# Side-chain changes in a nanobody designed against lactoylglutathione lyase

The target was lactoylglutathione lyase, with the sequence: MKFCWTTVTVADMERSLAFYCGVLGLEAAKRYPAGPGVEIAFLGTGETKLELICRADEKDIRIGGHISVGFEVESLDETMRRLAAKGVAVHSGPFQPNEHIRFFFVLDPDGLKVQLVENIG

The starting nanobody (both chains are numbered sequentially, not by an antibody scheme): DVQLVESGGGLVQPGGSLRLSCAASGRTFSSRSMGWFRQAPGKEREFVVAITPDGSTVDAVSLEGRFTISRDNAKNTVYLQINSLRPEDTAVYYCASSRYSGPNFDWGEDEMDYWGQGTLVTVSS

The two are predicted to dock like this:
């Protein structure tokens, strides 16, 4: 058994792709229509993917506050500078619980918490 | 219900030190994470430091280690030691409580269940 992707329903595909690809730098591996008024995109090049599903008739997206998705970055400081330059506000952090890890959170366009993580060793 | 009461605020000189206390009421203090937040005039409330039930601590990276949290479960009290005080540290300091049990969770203010009323720290310019 392998963990292959997490699926997130989004209100607006273009806005979500601008965030995940344009701001965070993820690669859109696939993007295709999946039926009338339904579009799917798969993001990332690693072992696991983020799947975005946009339905034209579903605009009231309620993610809740008890889930987040995490992406590892090479430098937290550089990531914070880049996101600030692109107008993305820090939701919370940065936090450092020990000498091996730092992280902060932002919100995606639909309110999903996105954790950006630097593993230091 | 948990009630939190901060004390120890006051006027201090730049470069000085100050120790804040937060007295907690409630039978579950030893199982809760405790944190300190602050709100400077005209700014949003920000995370300072937190301590888990097992004594692990989580620092705000931007504050460069000048803030140290400790807890005394026998006295139901959490402490904040503030060193090398700067005028920018002038703020109302809040004690907060959460059910978080691990150091790797989101320590944002929206994850805190209970708040004290705050204690004012003024660093003279």
């Amino acid at each position: 058994m392998k963990f292959c992707w997490t699926t997130v329903t989004v209100a607006d595909m273009e806005r979500s792709l601008a965030f995940y690809c344009g701001v965070l730098g993820l690669e859109a591996a696939k993007r295709y229509p999946a039926g009338p008024g339904v579009e799917i995109a798969f993001l990332g090049t690693g072992e696991t993917k983020l799947e975005l599903i946009c339905r034209a008739d579903e605009k009231d997206i309620r993610i809740g506050g008890h889930i987040s998705v995490g992406f590892e970055v090479e430098s937290l400081d550089e990531t914070m500078r880049r996101l600030a330059a692109k107008g993305v506000a820090v939701h919370s952090g940065p936090f450092q619980p020990n000498e091996h890890i730092r992280f902060f959170f932002v919100l995606d366009p639909d309110g999903l918490k996105v954790q950006l993580v630097e593993n230091i060793g | 219900d948990v009630q939190l009461v901060e004390s120890g605020g006051g006027l201090v000189q730049p470069g000085g030190s100050l120790r804040l206390s937060c007295a907690a009421s409630g039978r579950t203090f030893s199982s809760r994470s405790m944190g300190w937040f602050r709100q400077a005039p005209g700014k949003e409330r920000e995370f300072v430091v937190a301590i888990t039930p097992d004594g692990s601590t989580v620092d705000a990276v931007s504050l460069e280690g000048r803030f140290t949290i400790s807890r005394d479960n026998a006295k139901n009290t959490v402490y904040l030691q503030i060193n090398s005080l700067r005028p920018e540290d002038t703020a109302v300091y809040y004690c907060a409580s959460s059910r978080y049990s691990g150091p790797n969770f989101d320590w944002g203010e929206d994850e805190m269940d209970y708040w004290g009323q705050g204690t004012l720290v003024t660093v003279s310019s």

All structures and outcomes described here were computed, and none was measured in an assay.

## R to S at position 99

The change from R to S at position 99, in the binder's CDR3, left the predicted interaction about as it was. Neither residue kept a steady contact with the target, so the long, positive side chain appeared to contribute little. The starting design remained the parent.

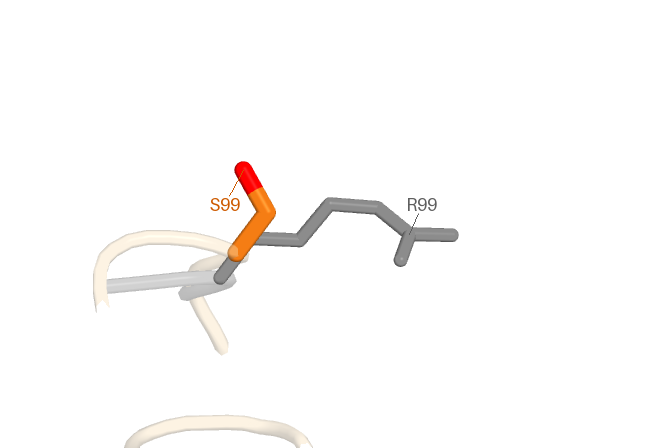
R to S at binder position 99, with the old side chain in gray and the new in orange; target residues, blue in these close-ups, are too distant to be drawn here. Here and below, any dashes link polar atoms that lie close in one sampled model; the discussion ignores those that don't recur across predictions.

## W to V at position 107

Compared with the parent, W to V at position 107 of CDR3 produced far looser predicted binding. W107 had rested against target F95, whereas the variant could not be placed on the target with confidence. Valine probably offered too little surface to replace a broad indole ring against the phenylalanine. W107 was kept.

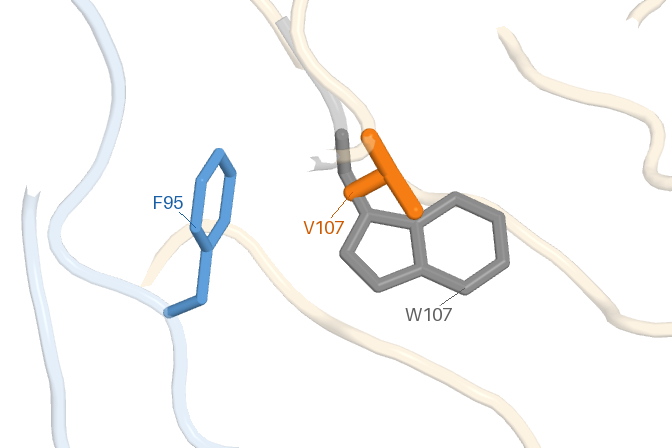
W to V at binder position 107, with target F95.

## D to V at position 106

Carrying D to V at position 106 of CDR3, the binder was severely impaired in modelled binding. D106 had formed a salt bridge with target K113, hydrogen-bonded to target S92 and lain against target F105. Valine can make neither polar interaction, which may explain why no reliable binding arrangement emerged. The change was discarded.

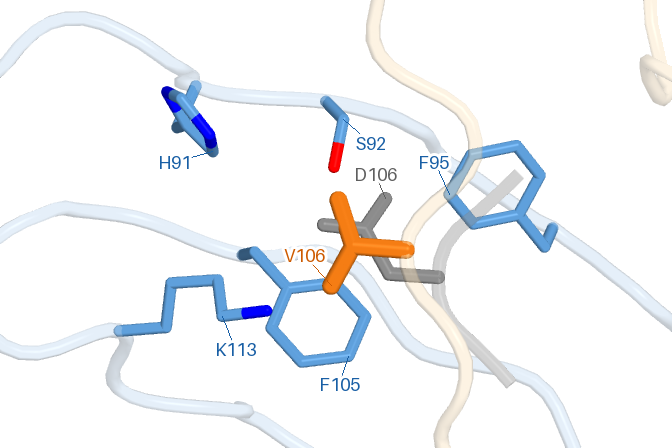
D to V at binder position 106, with target H91, S92, F95, F105 and K113.

## S to T at position 98

The change from S to T at position 98 of CDR3 strengthened the predicted interaction. The contacts did not explain this, since neither residue engaged the target consistently. Threonine's branched side chain may have steadied the base of the loop. This variant became the parent.

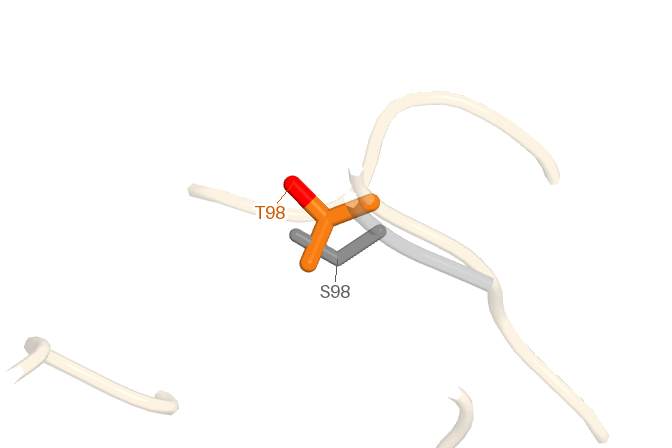
S to T at binder position 98, with no target residue near enough to be drawn.

## N to F at position 104

Relative to the parent, N to F at position 104 of CDR3 gave tighter predicted binding. N104 had only grazed target I101, F103 and Q115, while F104 settled against target P97, I101 and F103. These three residues form a nonpolar patch, which presumably suited an aromatic ring better than a small polar amide. Although binder V61 lost a contact that it had made with target Q96 in the parent, the variant was carried forward, now with both T98 and F104.

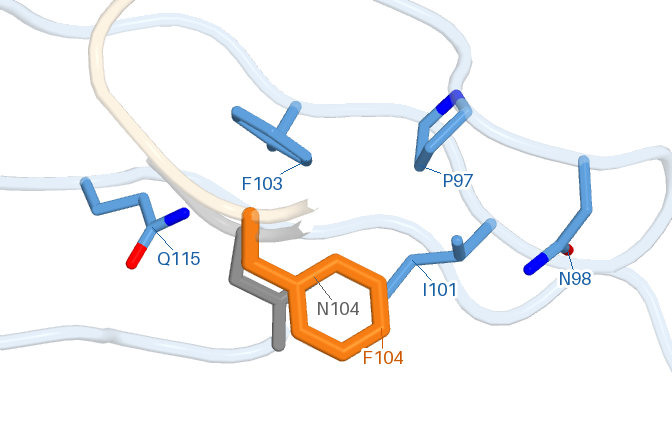
N to F at binder position 104, with target P97, N98, I101, F103 and Q115.

## D to S at position 106

With D to S at position 106, the binder was expected to bind far less well than the parent, and its placement was uncertain. Serine is small and can hydrogen-bond, but it is shorter than aspartate and has no charge to pair with target K113. Polarity alone therefore seemed insufficient, and D106 stayed.

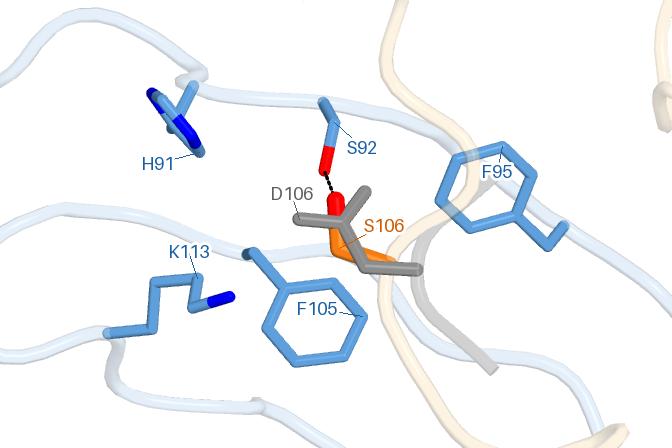
D to S at binder position 106, with target H91, S92, F95, F105 and K113.

## V to D at position 58

The change from V to D at position 58, in CDR2, greatly weakened the predicted interaction. V58 had packed against target P97, and the variant had no dependable position on the target. Aspartate was probably a poor match for that close nonpolar contact, since a proline ring offers nothing to compensate a carboxylate for lost water. V58 was retained.

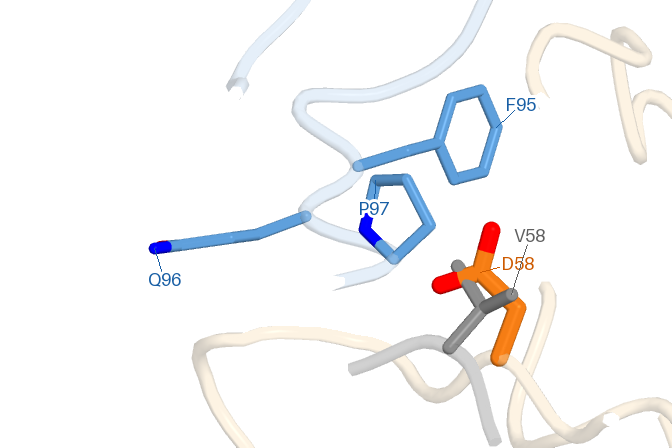
V to D at binder position 58, with target F95, Q96 and P97.

## D to F at position 106

Set against the parent, D to F at position 106 resulted in much looser modelled binding, with no trustworthy complex. An aromatic ring might in principle pack against target F105, but it could replace neither the hydrogen bond to target S92 nor the salt bridge to target K113. Its bulk may also have crowded the site. The parent stood.

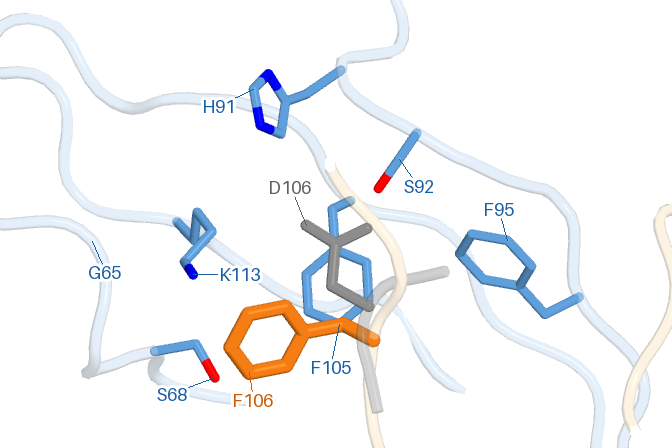
D to F at binder position 106, with target G65, S68, H91, S92, F95, F105 and K113.

## G to M at position 108

Bearing G to M at position 108 of CDR3, the binder lost much of its predicted binding. G108 had lightly brushed target S92 and F95, and the variant could not be positioned reliably. There may have been no room for methionine, or the loop may have needed a backbone shape favored by glycine. G108 was kept.

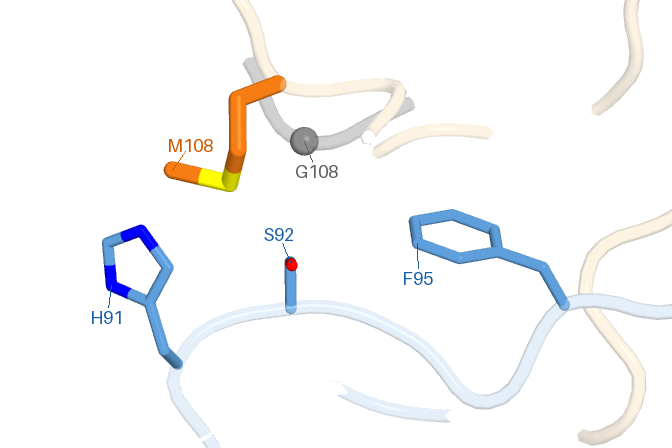
G to M at binder position 108, with target H91, S92 and F95.

## D to R at position 106

The change from D to R at position 106 sharply weakened the predicted interaction and left the binding geometry unresolved. It put a long, positive side chain where a short, negative one had paired with target K113. Repulsion may have added to the cost, although the neutral replacements suggested that losing the carboxylate was enough. It was not adopted.

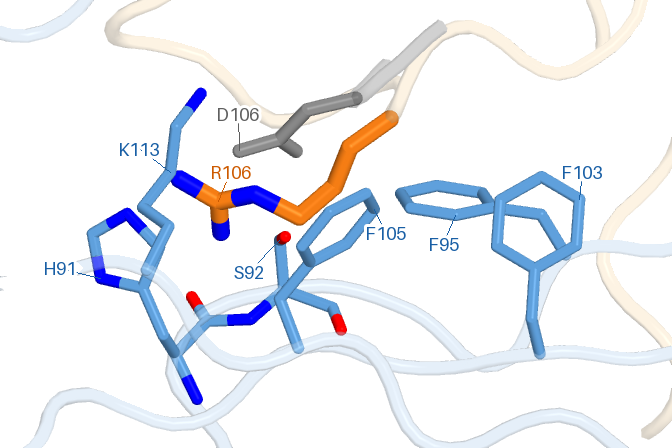
D to R at binder position 106, laid onto the parent's pose, with target H91, S92, F95, F103, F105 and K113.

## D to Y at position 106

In comparison with the parent, D to Y at position 106 led to far poorer predicted binding, again without a credible placement. Tyrosine has a hydroxyl, but it is uncharged and sits at the end of a large ring. Together, the five replacements implied that aspartate's combination of short reach and negative charge suited target S92 and K113. D106 remained.

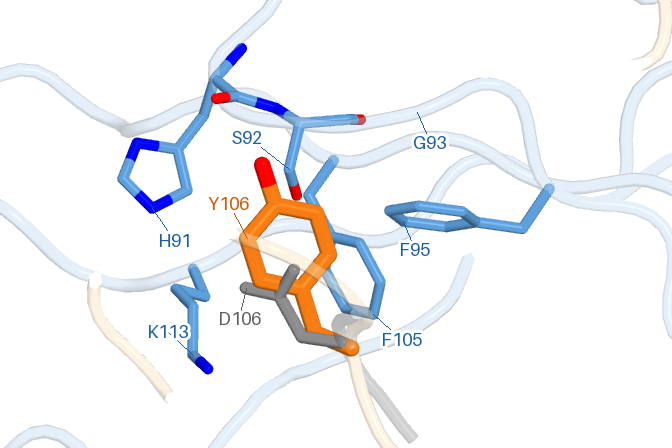
D to Y at binder position 106, laid onto the parent's pose, with target H91, S92, G93, F95, F105 and K113.

## F to E at position 105

Carrying F to E at position 105 of CDR3, the binder was essentially unchanged in predicted binding. The binder's F105 had made only glancing contact with target F103 and F105, and glutamate did likewise while also skimming target F95. Tolerance of so different a residue suggested that the ring gave no net benefit. The parent was kept.

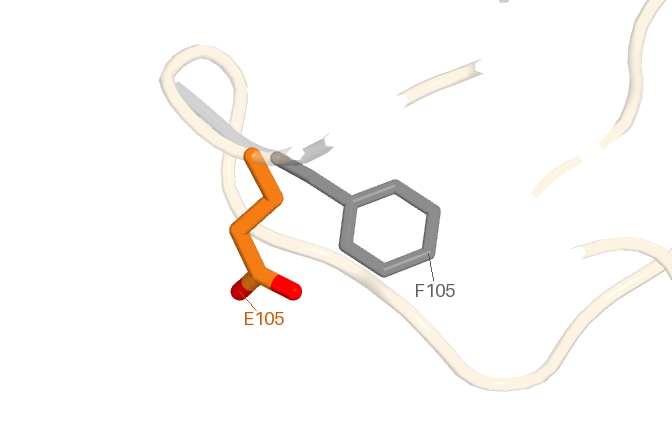
F to E at binder position 105, with no target residue close enough to be drawn.

## V to L at position 58

The change from V to L at position 58 markedly weakened the modelled interaction. The packing of V58 on target P97 gave way to a complex too uncertain to interpret. Leucine is also nonpolar, but it is longer and branches farther from the backbone. Taken with the aspartate variant, this suggested a need for valine's compact shape as well as its hydrophobicity, and V58 stayed.

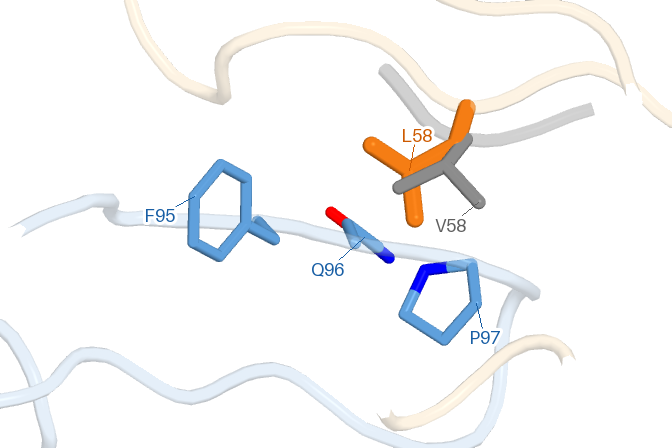
V to L at binder position 58, with target F95, Q96 and P97.

## E to W at position 111

Judged against the parent, E to W at position 111 of CDR3 produced much looser predicted binding. E111 had supplied a second salt bridge to target K113, and the variant found no convincing orientation. Removing the charge and adding a bulky ring could both have contributed. The change was dropped.

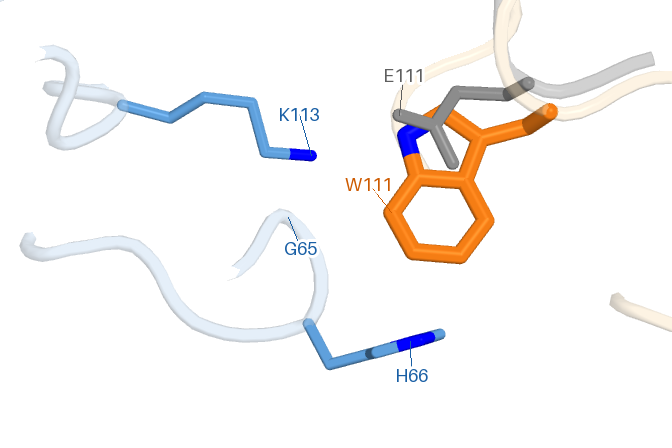
E to W at binder position 111, with target G65, H66 and K113.

## W to V at position 107

With W to V at position 107, now in the parent containing T98 and F104, the binder was again heavily impaired in predicted binding. This time V107 was modelled against target F95, as W107 had been. Merely reaching F95 thus seemed inadequate, and the extent of the aromatic surface probably mattered. W107 was retained.

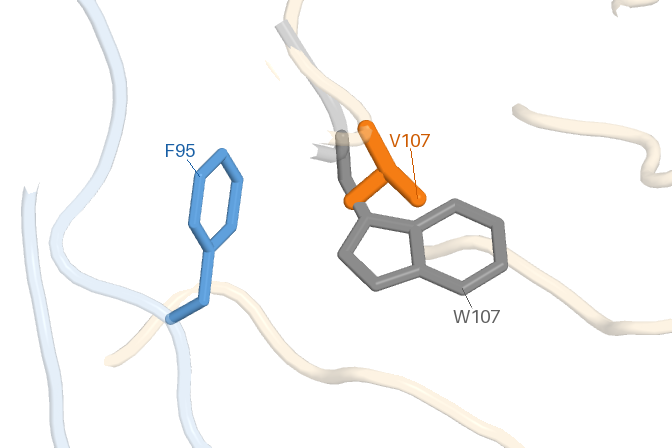
W to V at binder position 107, with target F95.

## E to G at position 111

The change from E to G at position 111 weakened the predicted interaction, though less than tryptophan had. The salt bridge to target K113 disappeared, and glycine made no lasting contact. Elsewhere, binder D110 gained a hydrogen bond to target H91, while binder F104 lost its packing on target P97. Both replacements at position 111 pointed to a role for the negative charge, with tryptophan's bulk perhaps an added burden. E111 was kept.

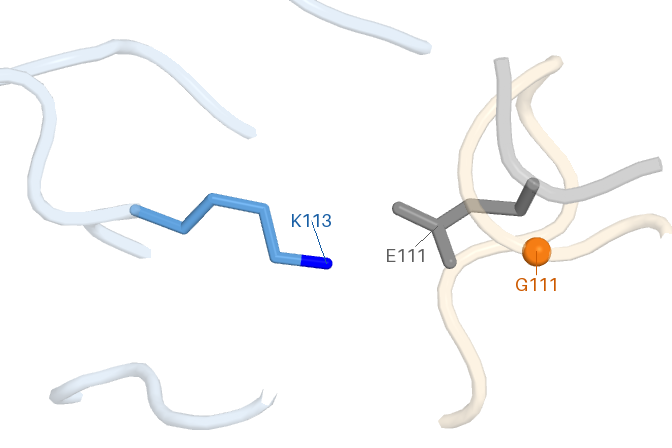
E to G at binder position 111, with target K113.

## F to W at position 104

Compared with the parent, F to W at position 104 gave looser predicted binding. F104 had packed against target P97, I101 and F103, whereas W104 retained only I101. The patch appeared to fit a single six-membered ring better than either the larger indole or the original asparagine. F104 stayed.

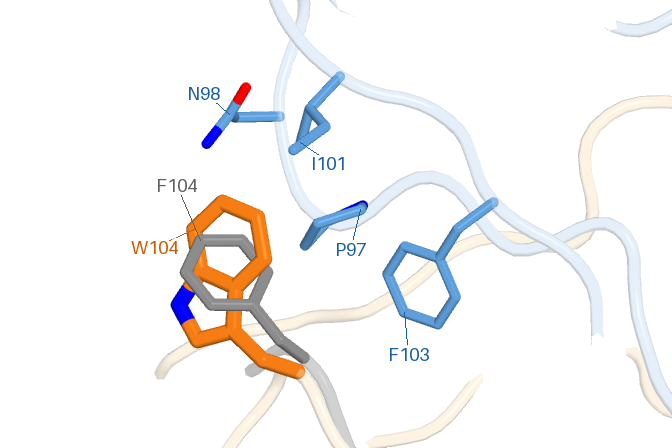
F to W at binder position 104, with target P97, N98, I101 and F103.

## F to G at position 105

Carrying F to G at position 105, the binder improved on the parent in predicted binding. Glycine kept the faint contacts with target F103 and F105 and added one with target F95, but glutamate had done the same without benefit, so contacts did not account for the gain. Glycine's backbone freedom may have helped the loop seat the neighboring F104 and D106. The change was carried forward.

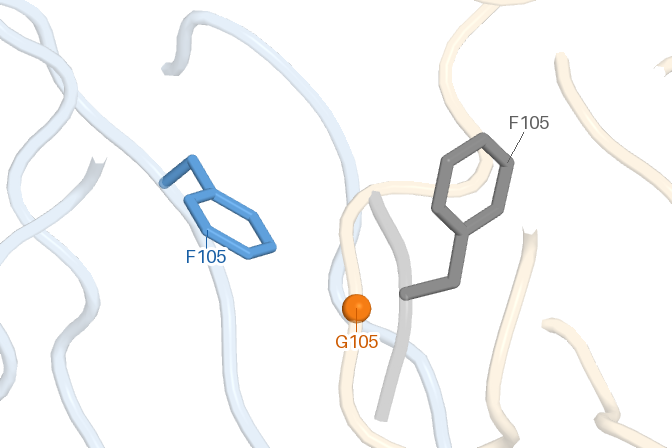
F to G at binder position 105, with target F105.

## The final design

The best design combined S to T at position 98, N to F at position 104 and F to G at position 105. Its predicted binding was far better than that of the starting design, and its interface was modelled with moderate confidence.

The final sequence was: DVQLVESGGGLVQPGGSLRLSCAASGRTFSSRSMGWFRQAPGKEREFVVAITPDGSTVDAVSLEGRFTISRDNAKNTVYLQINSLRPEDTAVYYCASTRYSGPFGDWGEDEMDYWGQGTLVTVSS

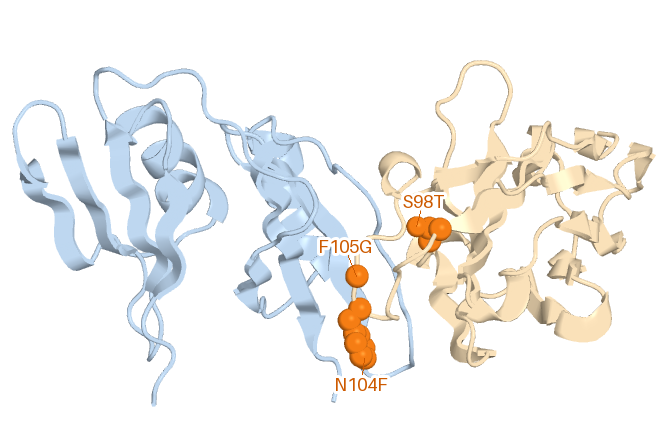
The final complex, with the target in pale blue, the binder in pale orange and the side chains that differ from the start as orange spheres.

## What the predictions favored at this site

The predictions favored close nonpolar packing around the target loop bearing F95 and P97. Target F95 was met by the large aromatic W107, together with framework residues F47 and V61, and target P97 by the compact V58. Phenylalanine at binder position 104 covered target P97, I101 and F103, and in the final model its backbone hydrogen-bonded to target Q115. Binder D59 and V61 made backbone hydrogen bonds to target Q96 and P94, respectively, and V61 also packed on target P94 and R102. Positions 47, 59 and 61 were not varied, so their preferences remained unknown.

Target K113 called for acidic partners at binder positions 106 and 111, with D106 also engaging target S92 and F105. Away from the main contacts, the predictions preferred threonine at binder position 98 and glycine at 105 and 108, possibly for reasons of loop shape, while position 99 tolerated serine. The changes to avoid were removing either acid, shrinking W107, enlarging F104 or G108, and making V58 either longer or charged.